A helical minibinder against dihydrofolate reductase type 1 from Tn4003

The surface that this binder covers on dihydrofolate reductase type 1 from Tn4003 is made of two short helical stretches and the loops beside them. It mixes nonpolar leucine, isoleucine and proline side chains with lysines, polar side chains and exposed backbone. All structures and binding effects described here are computed, and none has been measured.

Target sequence: MTLSIIVAHDKQRVIGYQNQLPWHLPNDLKHIKQLTTGNTLVMARKTFNSIGKPLPNRRNVVLTNQASFHHEGVDVINSLDEIKELSGHVFIFGGQTLYEAMIDQVDDMYITVIDGKFQGDTFFPPYTFENWEVESSVEGQLDEKNTIPHTFLHLVRRKGK

Starting binder sequence: DEKERQIREFAENIAEQAANLPKKDRSSFIFSRALMIAYLFDFNDEEFEKLRDYAEEYLKELE

Backbone model:
């Protein structure tokens, strides 16, 4: 099993405001699809409810302690420990509380850094490049639909960290 | 059909979320969320427009 975080955050690690992304960036949505298709997503129930349906062509896992929660096409887990029982490539898809719980557990992180400072009420936890090696860094292409500078980082945990 | 049902279910979800926002923010929320769903679920332009229009219709029923 490979356990990864996938997230987009701005220069101050904002990831959301009022249950929305503060930016509109189709390139990041395509990036998410490219990385996670054929693999597994783990998300909190609040994140799942904001989308409303499982993303196609991948396993959708929702972490919740609500015993009555169910949705066609969704696997439910009730504790963080159950994440380690999953197989294949597993992506932690948010929100803030799940990122906070998992950042010390994941093997690597796929981070889209949004070059801006947005108003936000949810944040990605702090991290340091002393613990994370940059495996790749790719500038996102700007165009008519993608007007905010952004960088796709792949960070791998440094040995012994 | 199945696609039509899927679009309407997304639209209901979007409208319910929009109803929790101040009125001045509702239309922009619907547009943004519909566009996000269209990219994530591979909707074409016509399906996106239906999704947005249905969400606006459902929102009026909630208001």
């Amino acid at each position: 099993m490979t356990l990864s975080i996938i997230v987009a955050h701005d220069k101050q690690r904002v990831i959301g405001y009022q249950n929305q992304l503060p930016w509109h960036l189709p390139n990041d949505l395509k990036h998410i699809k490219q990385l996670t298709t054929g693999n597994t997503l783990v998300m909190a129930r609040k994140t799942f409810n904001s989308i409303g349906k499982p993303l196609p062509n991948r396993r959708n896992v929702v972490l919740t302690n609500q015993a009555s929660f169910h949705h066609e096409g969704v696997d439910v887990i009730n504790s963080l420990d159950e994440i380690k029982e999953l197989s294949g490539h597993v992506f932690i898809f948010g929100g803030q509380t799940l990122y906070e719980a998992m950042i010390d557990q994941v093997d690597d992180m796929y981070i889209t850094v949004i070059d801006g400072k947005f108003q936000g009420d949810t944040f990605f936890p702090p991290y340091t490049f002393e613990n994370w090696e940059v495996e790749s860094s790719v500038e996102g292409q700007l165009d008519e639909k993608n007007t905010i500078p952004h960088t796709f980082l792949h960070l791998v945990r440094r040995k012994g960290k | 059909d199945e696609k039509e049902r899927q679009i309407r279910e997304f639209a209901e979800n979007i409208a319910e979320q929009a109803a929790n926002l101040p009125k001045k923010d509702r239309s922009s929320f619907i547009f943004s969320r519909a566009l996000m769903i269209a990219y994530l679920f591979d909707f074409n332009d016509e399906e996106f427009e239906k999704l947005r229009d249905y969400a606006e219709e459902y929102l009026k029923e909630l208001e």

The binder has 63 residues and meets the target with two helices. The first runs past target Asn49, Ser50 and Lys53. The second reaches from target Asn19 and Gln20 across Leu29 to Pro56, and the loop after it lies beside target Lys33. Each mutant is made from the working design, the best so far, and is compared with it.

Asn13Val ranks far worse. In the binder's first helix, Asn13 makes a hydrogen bond to the backbone of target Asn49, and with valine the complex cannot be modelled reliably. Valine has no polar group to offer and its branched shape is unfavorable in helices, either of which could account for the loss.

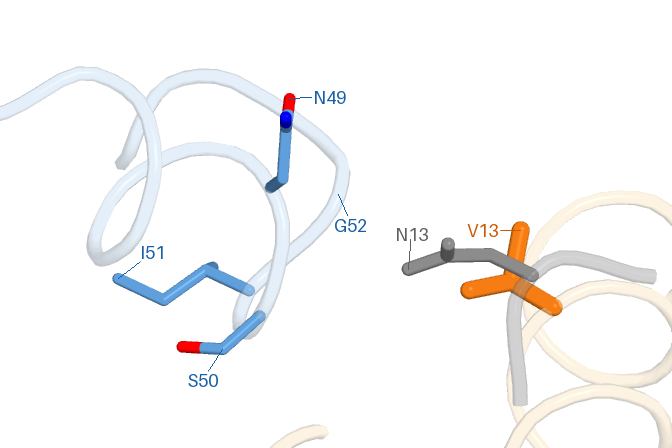
Asn13Val beside target Asn49, Ser50, Ile51 and Gly52, with the old side chain gray, the new one orange and the target's residues blue. In every panel, a dashed line is a polar contact in that particular model; the text follows the consensus of the predictions, so the two can differ.

Asp42Gly is predicted to diminish binding greatly. Asp42, in the loop after the second helix, forms a salt bridge with target Lys33, whereas glycine only grazes that lysine. Binder Tyr39 also loses its backbone hydrogen bond to Lys33, and binder Gln17 stops packing against target Ser50. The charge pair may help hold this end of the binder in place.

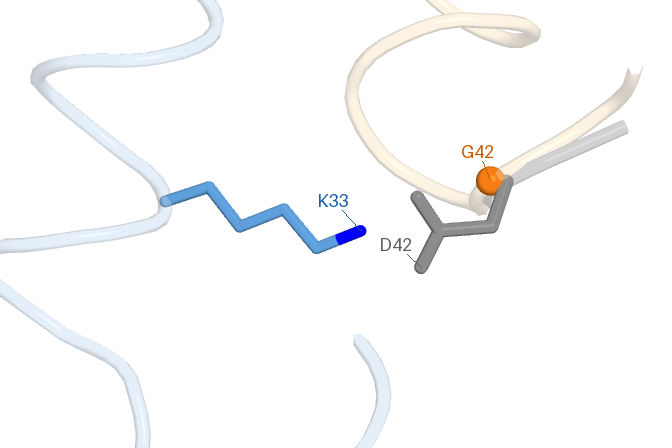
Asp42Gly and target Lys33.

With Asn13Lys, predicted affinity decreases. The lysine still bonds to the backbone of target Asn49 and adds packing against Asn49 and Gly52, but binder Gln17, a turn along the helix, loses both its hydrogen bond and its packing with target Ser50. Taken with the valine result, this suggests that the site needs a polar side chain compact enough to leave its neighbor undisturbed.

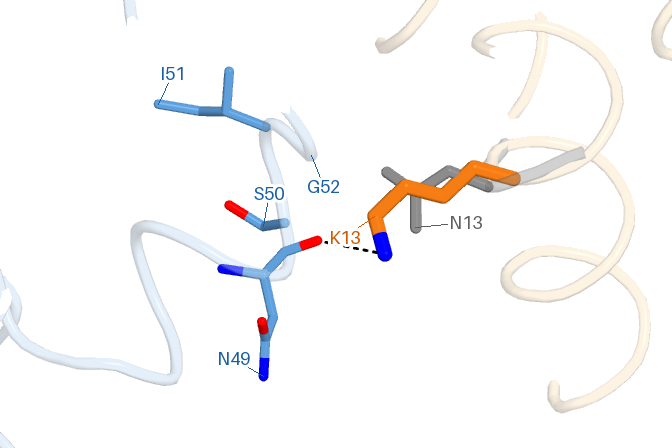
Asn13Lys among target Asn49, Ser50, Ile51 and Gly52.

Phe41His underperforms badly in silico. At the end of the second helix, Phe41 rests against target Ile51, Lys53, Pro54, Leu55 and Pro56, and the histidine version yields no trustworthy arrangement of the two proteins. Histidine is also aromatic, but it is smaller and more polar, and is probably a poor partner for this largely hydrocarbon patch.

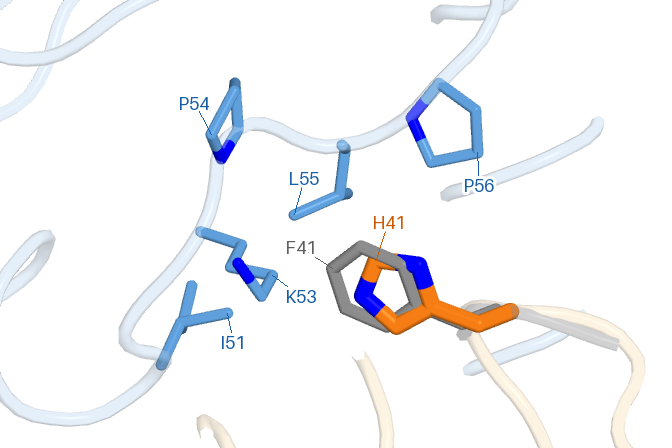
Phe41His, laid onto the earlier design's pose, with target Ile51, Lys53, Pro54, Leu55 and Pro56.

Phe10Leu improves the modelled interface and becomes the working design. Both side chains pack from the first helix against target Lys53, whose long carbon chain can serve as a nonpolar surface. The only gain is elsewhere, as binder Asp42 now also packs against target Lys33. Leucine may let the helices settle more comfortably, though the local contacts do not show why it is preferred.

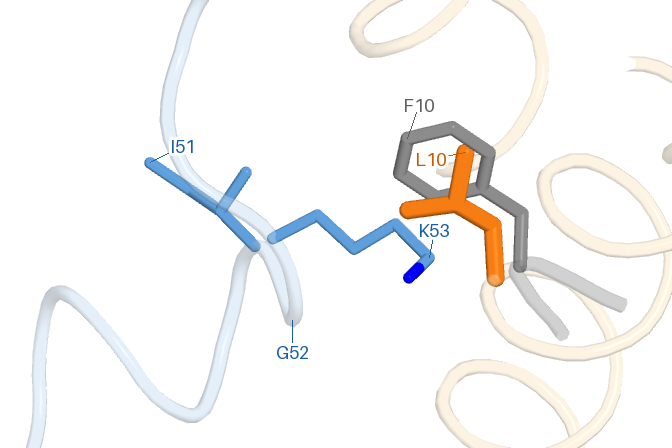
Phe10Leu near target Ile51, Gly52 and Lys53.

Leu40Tyr ranks much worse. In the working design, Leu40 of the second helix sits against target Leu29 and Leu55, and with tyrosine the binder's placement becomes uncertain. A long, rigid ring ending in a hydroxyl plausibly fits poorly in a nonpolar space that accommodates leucine.

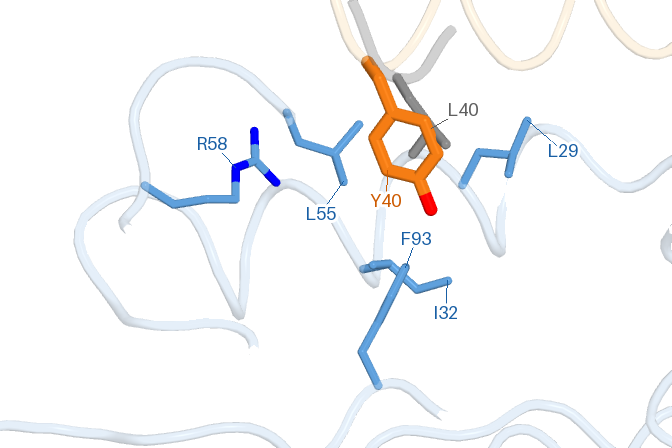
Leu40Tyr with target Leu29, Ile32, Leu55, Arg58 and Phe93.

Predicted affinity falls sharply with Asp42Phe. Aspartate both packs against target Lys33 and pairs with its charge, while the phenylalanine mutant gives no dependable model of the complex. Since a large side chain fails as glycine did, the missing negative charge is a likelier cause than missing bulk.

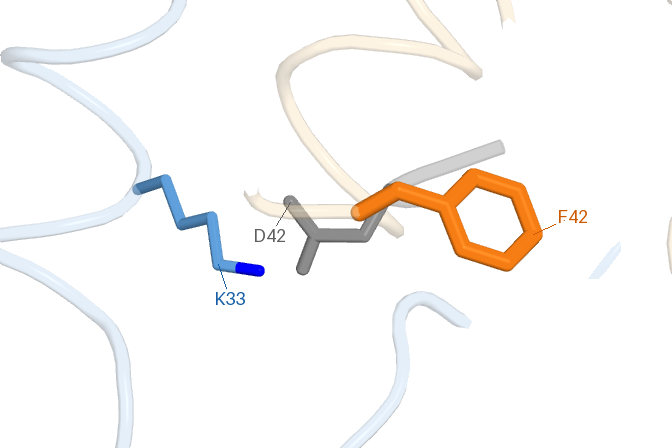
Asp42Phe beside target Lys33.

The modelled interface deteriorates with Tyr39Ser. From the second helix, the tyrosine spreads over target Pro26, Leu29 and Lys30, but serine reaches only Leu29. The broad ring appears to be useful for covering this face of the target helix.

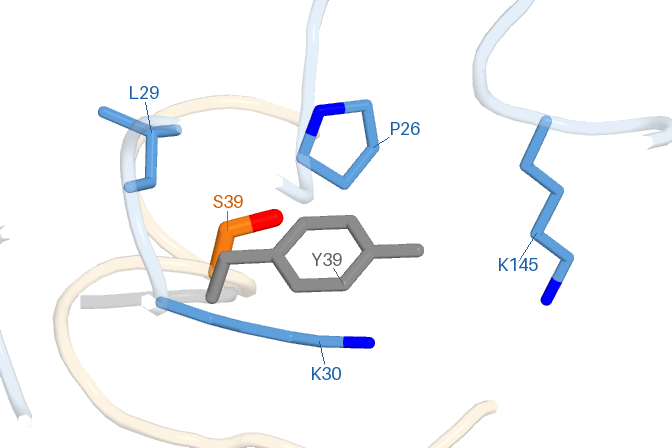
Tyr39Ser with target Pro26, Leu29, Lys30 and Lys145.

Arg33Met outperforms the working design in silico and is carried forward alongside Leu10. Binder Arg33, in the second helix, hydrogen bonds to the backbone of target Asn19 and Ser50 and packs against Ser50. Methionine gives these up and lies against target Gln20. Around it, binder Asn13 gains a hydrogen bond to the Ser50 backbone, binder Ser32 gains one to Gln20, and binder Leu21 meets target Gln18. Partly burying a charge is costly, so a neutral, flexible chain may suit the site better while letting its neighbors supply the hydrogen bonds.

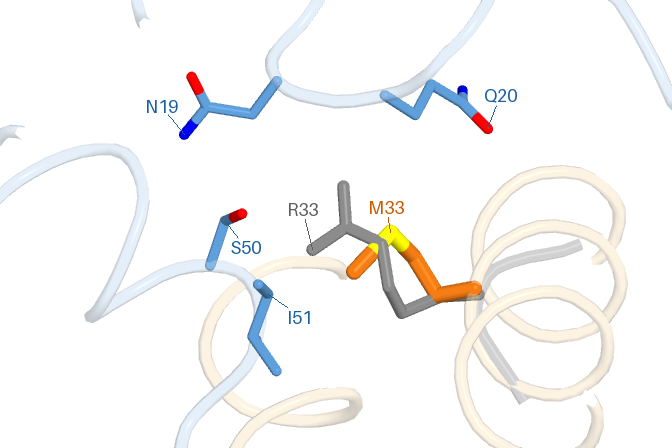
Arg33Met among target Asn19, Gln20, Ser50 and Ile51.

Met36Tyr is predicted to weaken binding substantially. Met36, in the second helix, touches target Leu29, and tyrosine keeps that contact while reaching target Leu21. Binder Leu35 and Ile37 also gain packing, against target His24 and Ile51 respectively, but the hydrogen bond from binder Ser32 to target Gln20 disappears. More contact is not necessarily a better fit: the stiff ring may shift the helix or bring its hydroxyl into nonpolar surroundings.

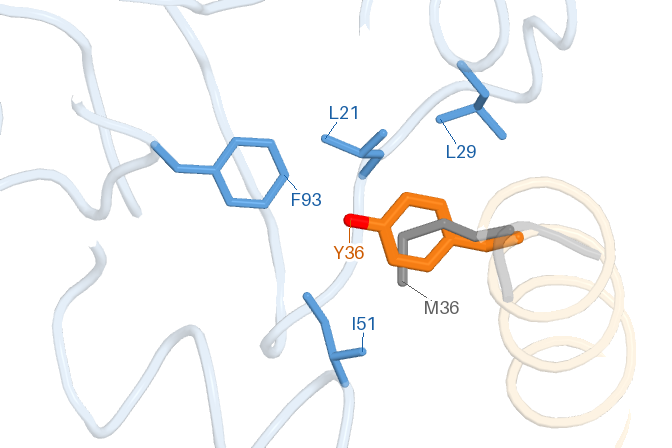
Met36Tyr with target Leu21, Leu29, Ile51 and Phe93.

Asp42Gln falls far below the working design in the ranking. The salt bridge and packing with target Lys33 give way to a complex whose geometry is in doubt. Glutamine can form hydrogen bonds but is uncharged, so polarity alone seems insufficient. Glycine, phenylalanine and glutamine all lack the carboxylate, although aspartate could also be helping to shape the binder's loop.

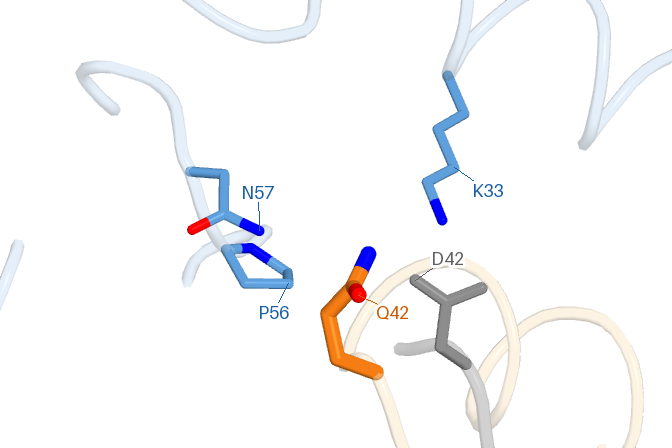
Asp42Gln near target Lys33, Pro56 and Asn57.

With Gln6Arg, the modelled interface deteriorates markedly. Either residue packs against target Lys53 from early in the first helix, but the mutant loses the distant hydrogen bond between binder Ser32 and target Gln20. Repulsion between arginine and lysine is a reasonable explanation, though the contacts alone do not establish it.

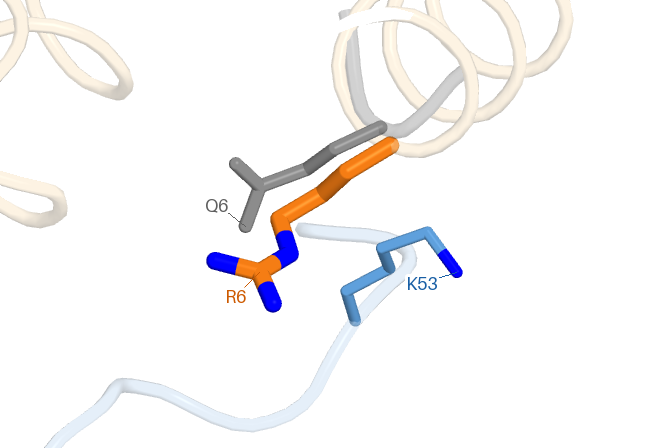
Gln6Arg and target Lys53.

Leu40Ile underperforms by a wide margin in silico. Leucine lies against target Leu29 and Leu55, yet its isomer leaves the binder without a well-defined position. Isoleucine is just as large and as nonpolar, but it branches closer to the backbone. Together with the tyrosine result, this points to a site that selects for shape.

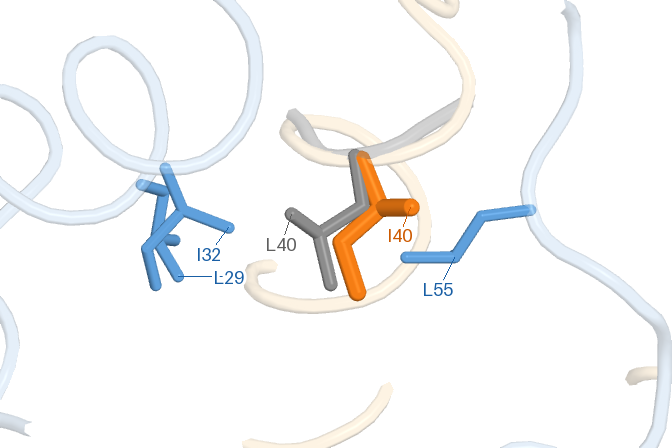
Leu40Ile, superimposed on the earlier design's pose, with target Leu29, Ile32 and Leu55.

Leu35Phe is predicted to boost binding, and it joins Leu10 and Met33 in the working design. Leu35, in the second helix, only brushes target His24, whereas phenylalanine packs against His24, Pro26 and Leu29. Binder Tyr39 gives up Pro26 and gains packing and a backbone hydrogen bond with target Lys33. Binder Leu40 also meets Lys33, while Asp42 keeps its salt bridge but no longer packs there. The ring appears to fill space that leucine left open, and flat aromatic faces generally pair well with histidine and proline.

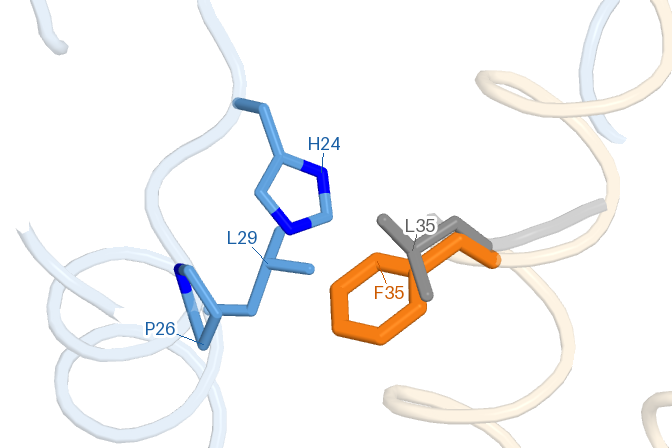
Leu35Phe against target His24, Pro26 and Leu29.

Leu10Thr brings a large decrease in predicted affinity. Leucine packs against target Lys53, but the shorter, more polar threonine scarcely reaches it. Phenylalanine also made this contact, so the position seems to need a nonpolar side chain with enough reach, and leucine is the best of those tried.

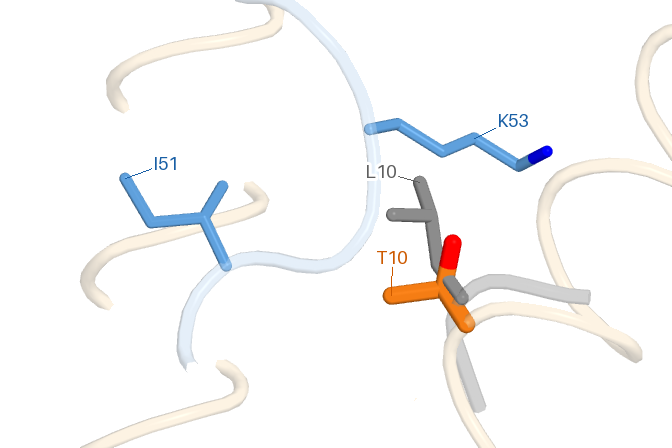
Leu10Thr near target Ile51 and Lys53.

Glu9Gln ranks about the same as the working design and is not kept. In the first helix, the salt bridge from Glu9 to target Lys53 becomes a hydrogen bond, and the packing remains. A neutral partner of the same shape appears adequate here, unlike at Asp42, perhaps because water weakens an exposed charge pair.

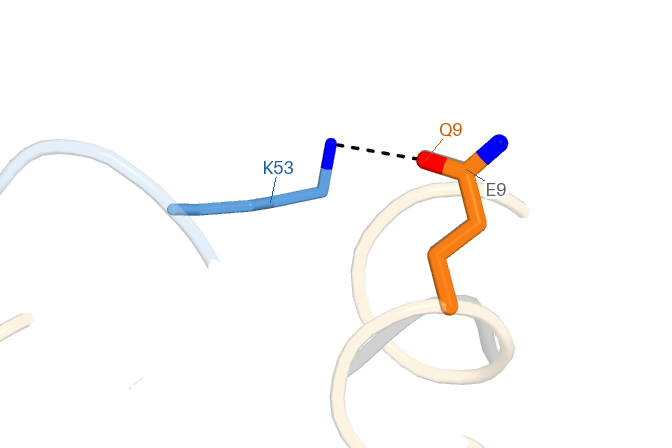
Glu9Gln beside target Lys53.

The best design overall is Phe10Leu+Arg33Met+Leu35Phe, which ranks far better than the starting binder and has a confidently predicted interface. The contacts of binder Met33 and Ser32 with target Gln20 are absent from this last model, so they may be incidental to the benefit of methionine.

Final binder sequence: DEKERQIRELAENIAEQAANLPKKDRSSFIFSMAFMIAYLFDFNDEEFEKLRDYAEEYLKELE

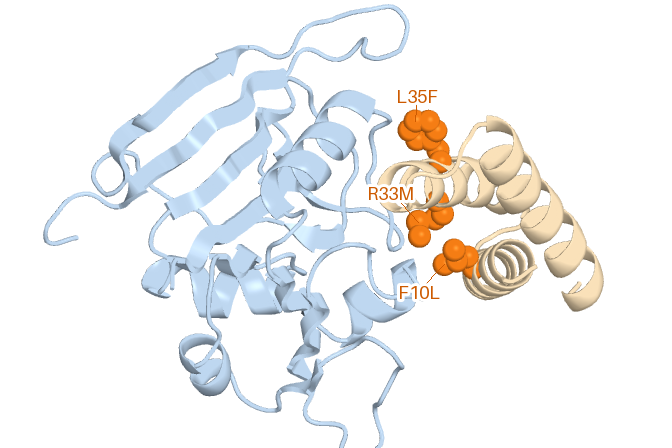
The whole final complex, with the target pale blue, the binder pale orange and the side chains that differ from the start shown as orange spheres.

Against this target, the predictions favor a well-fitted nonpolar face on the binder's second helix. It has phenylalanine at position 41 for the target patch from Ile51 to Pro56, leucine at 40 against target Leu29 and Leu55, and a flexible methionine at 36. Aromatic rings at 35 and 39 cover the target from His24 to Lys33, and neutral methionine is preferred to arginine at 33. Around this face, the models favor aspartate at 42 for target Lys33 and a compact asparagine at 13, which with binder Gln17 bonds to the target backbone at Asn49 and Ser50. Target Lys53 is best met by leucine at 10, glutamine at 6, and either glutamate or glutamine at 9.

The predictions argue against removing the acid at binder position 42, putting a positive charge at 6, using valine or lysine at 13, or placing small polar residues at 10 and 39. They also disfavor tyrosine at 36 or 40, and even such near matches as isoleucine at 40 and histidine at 41.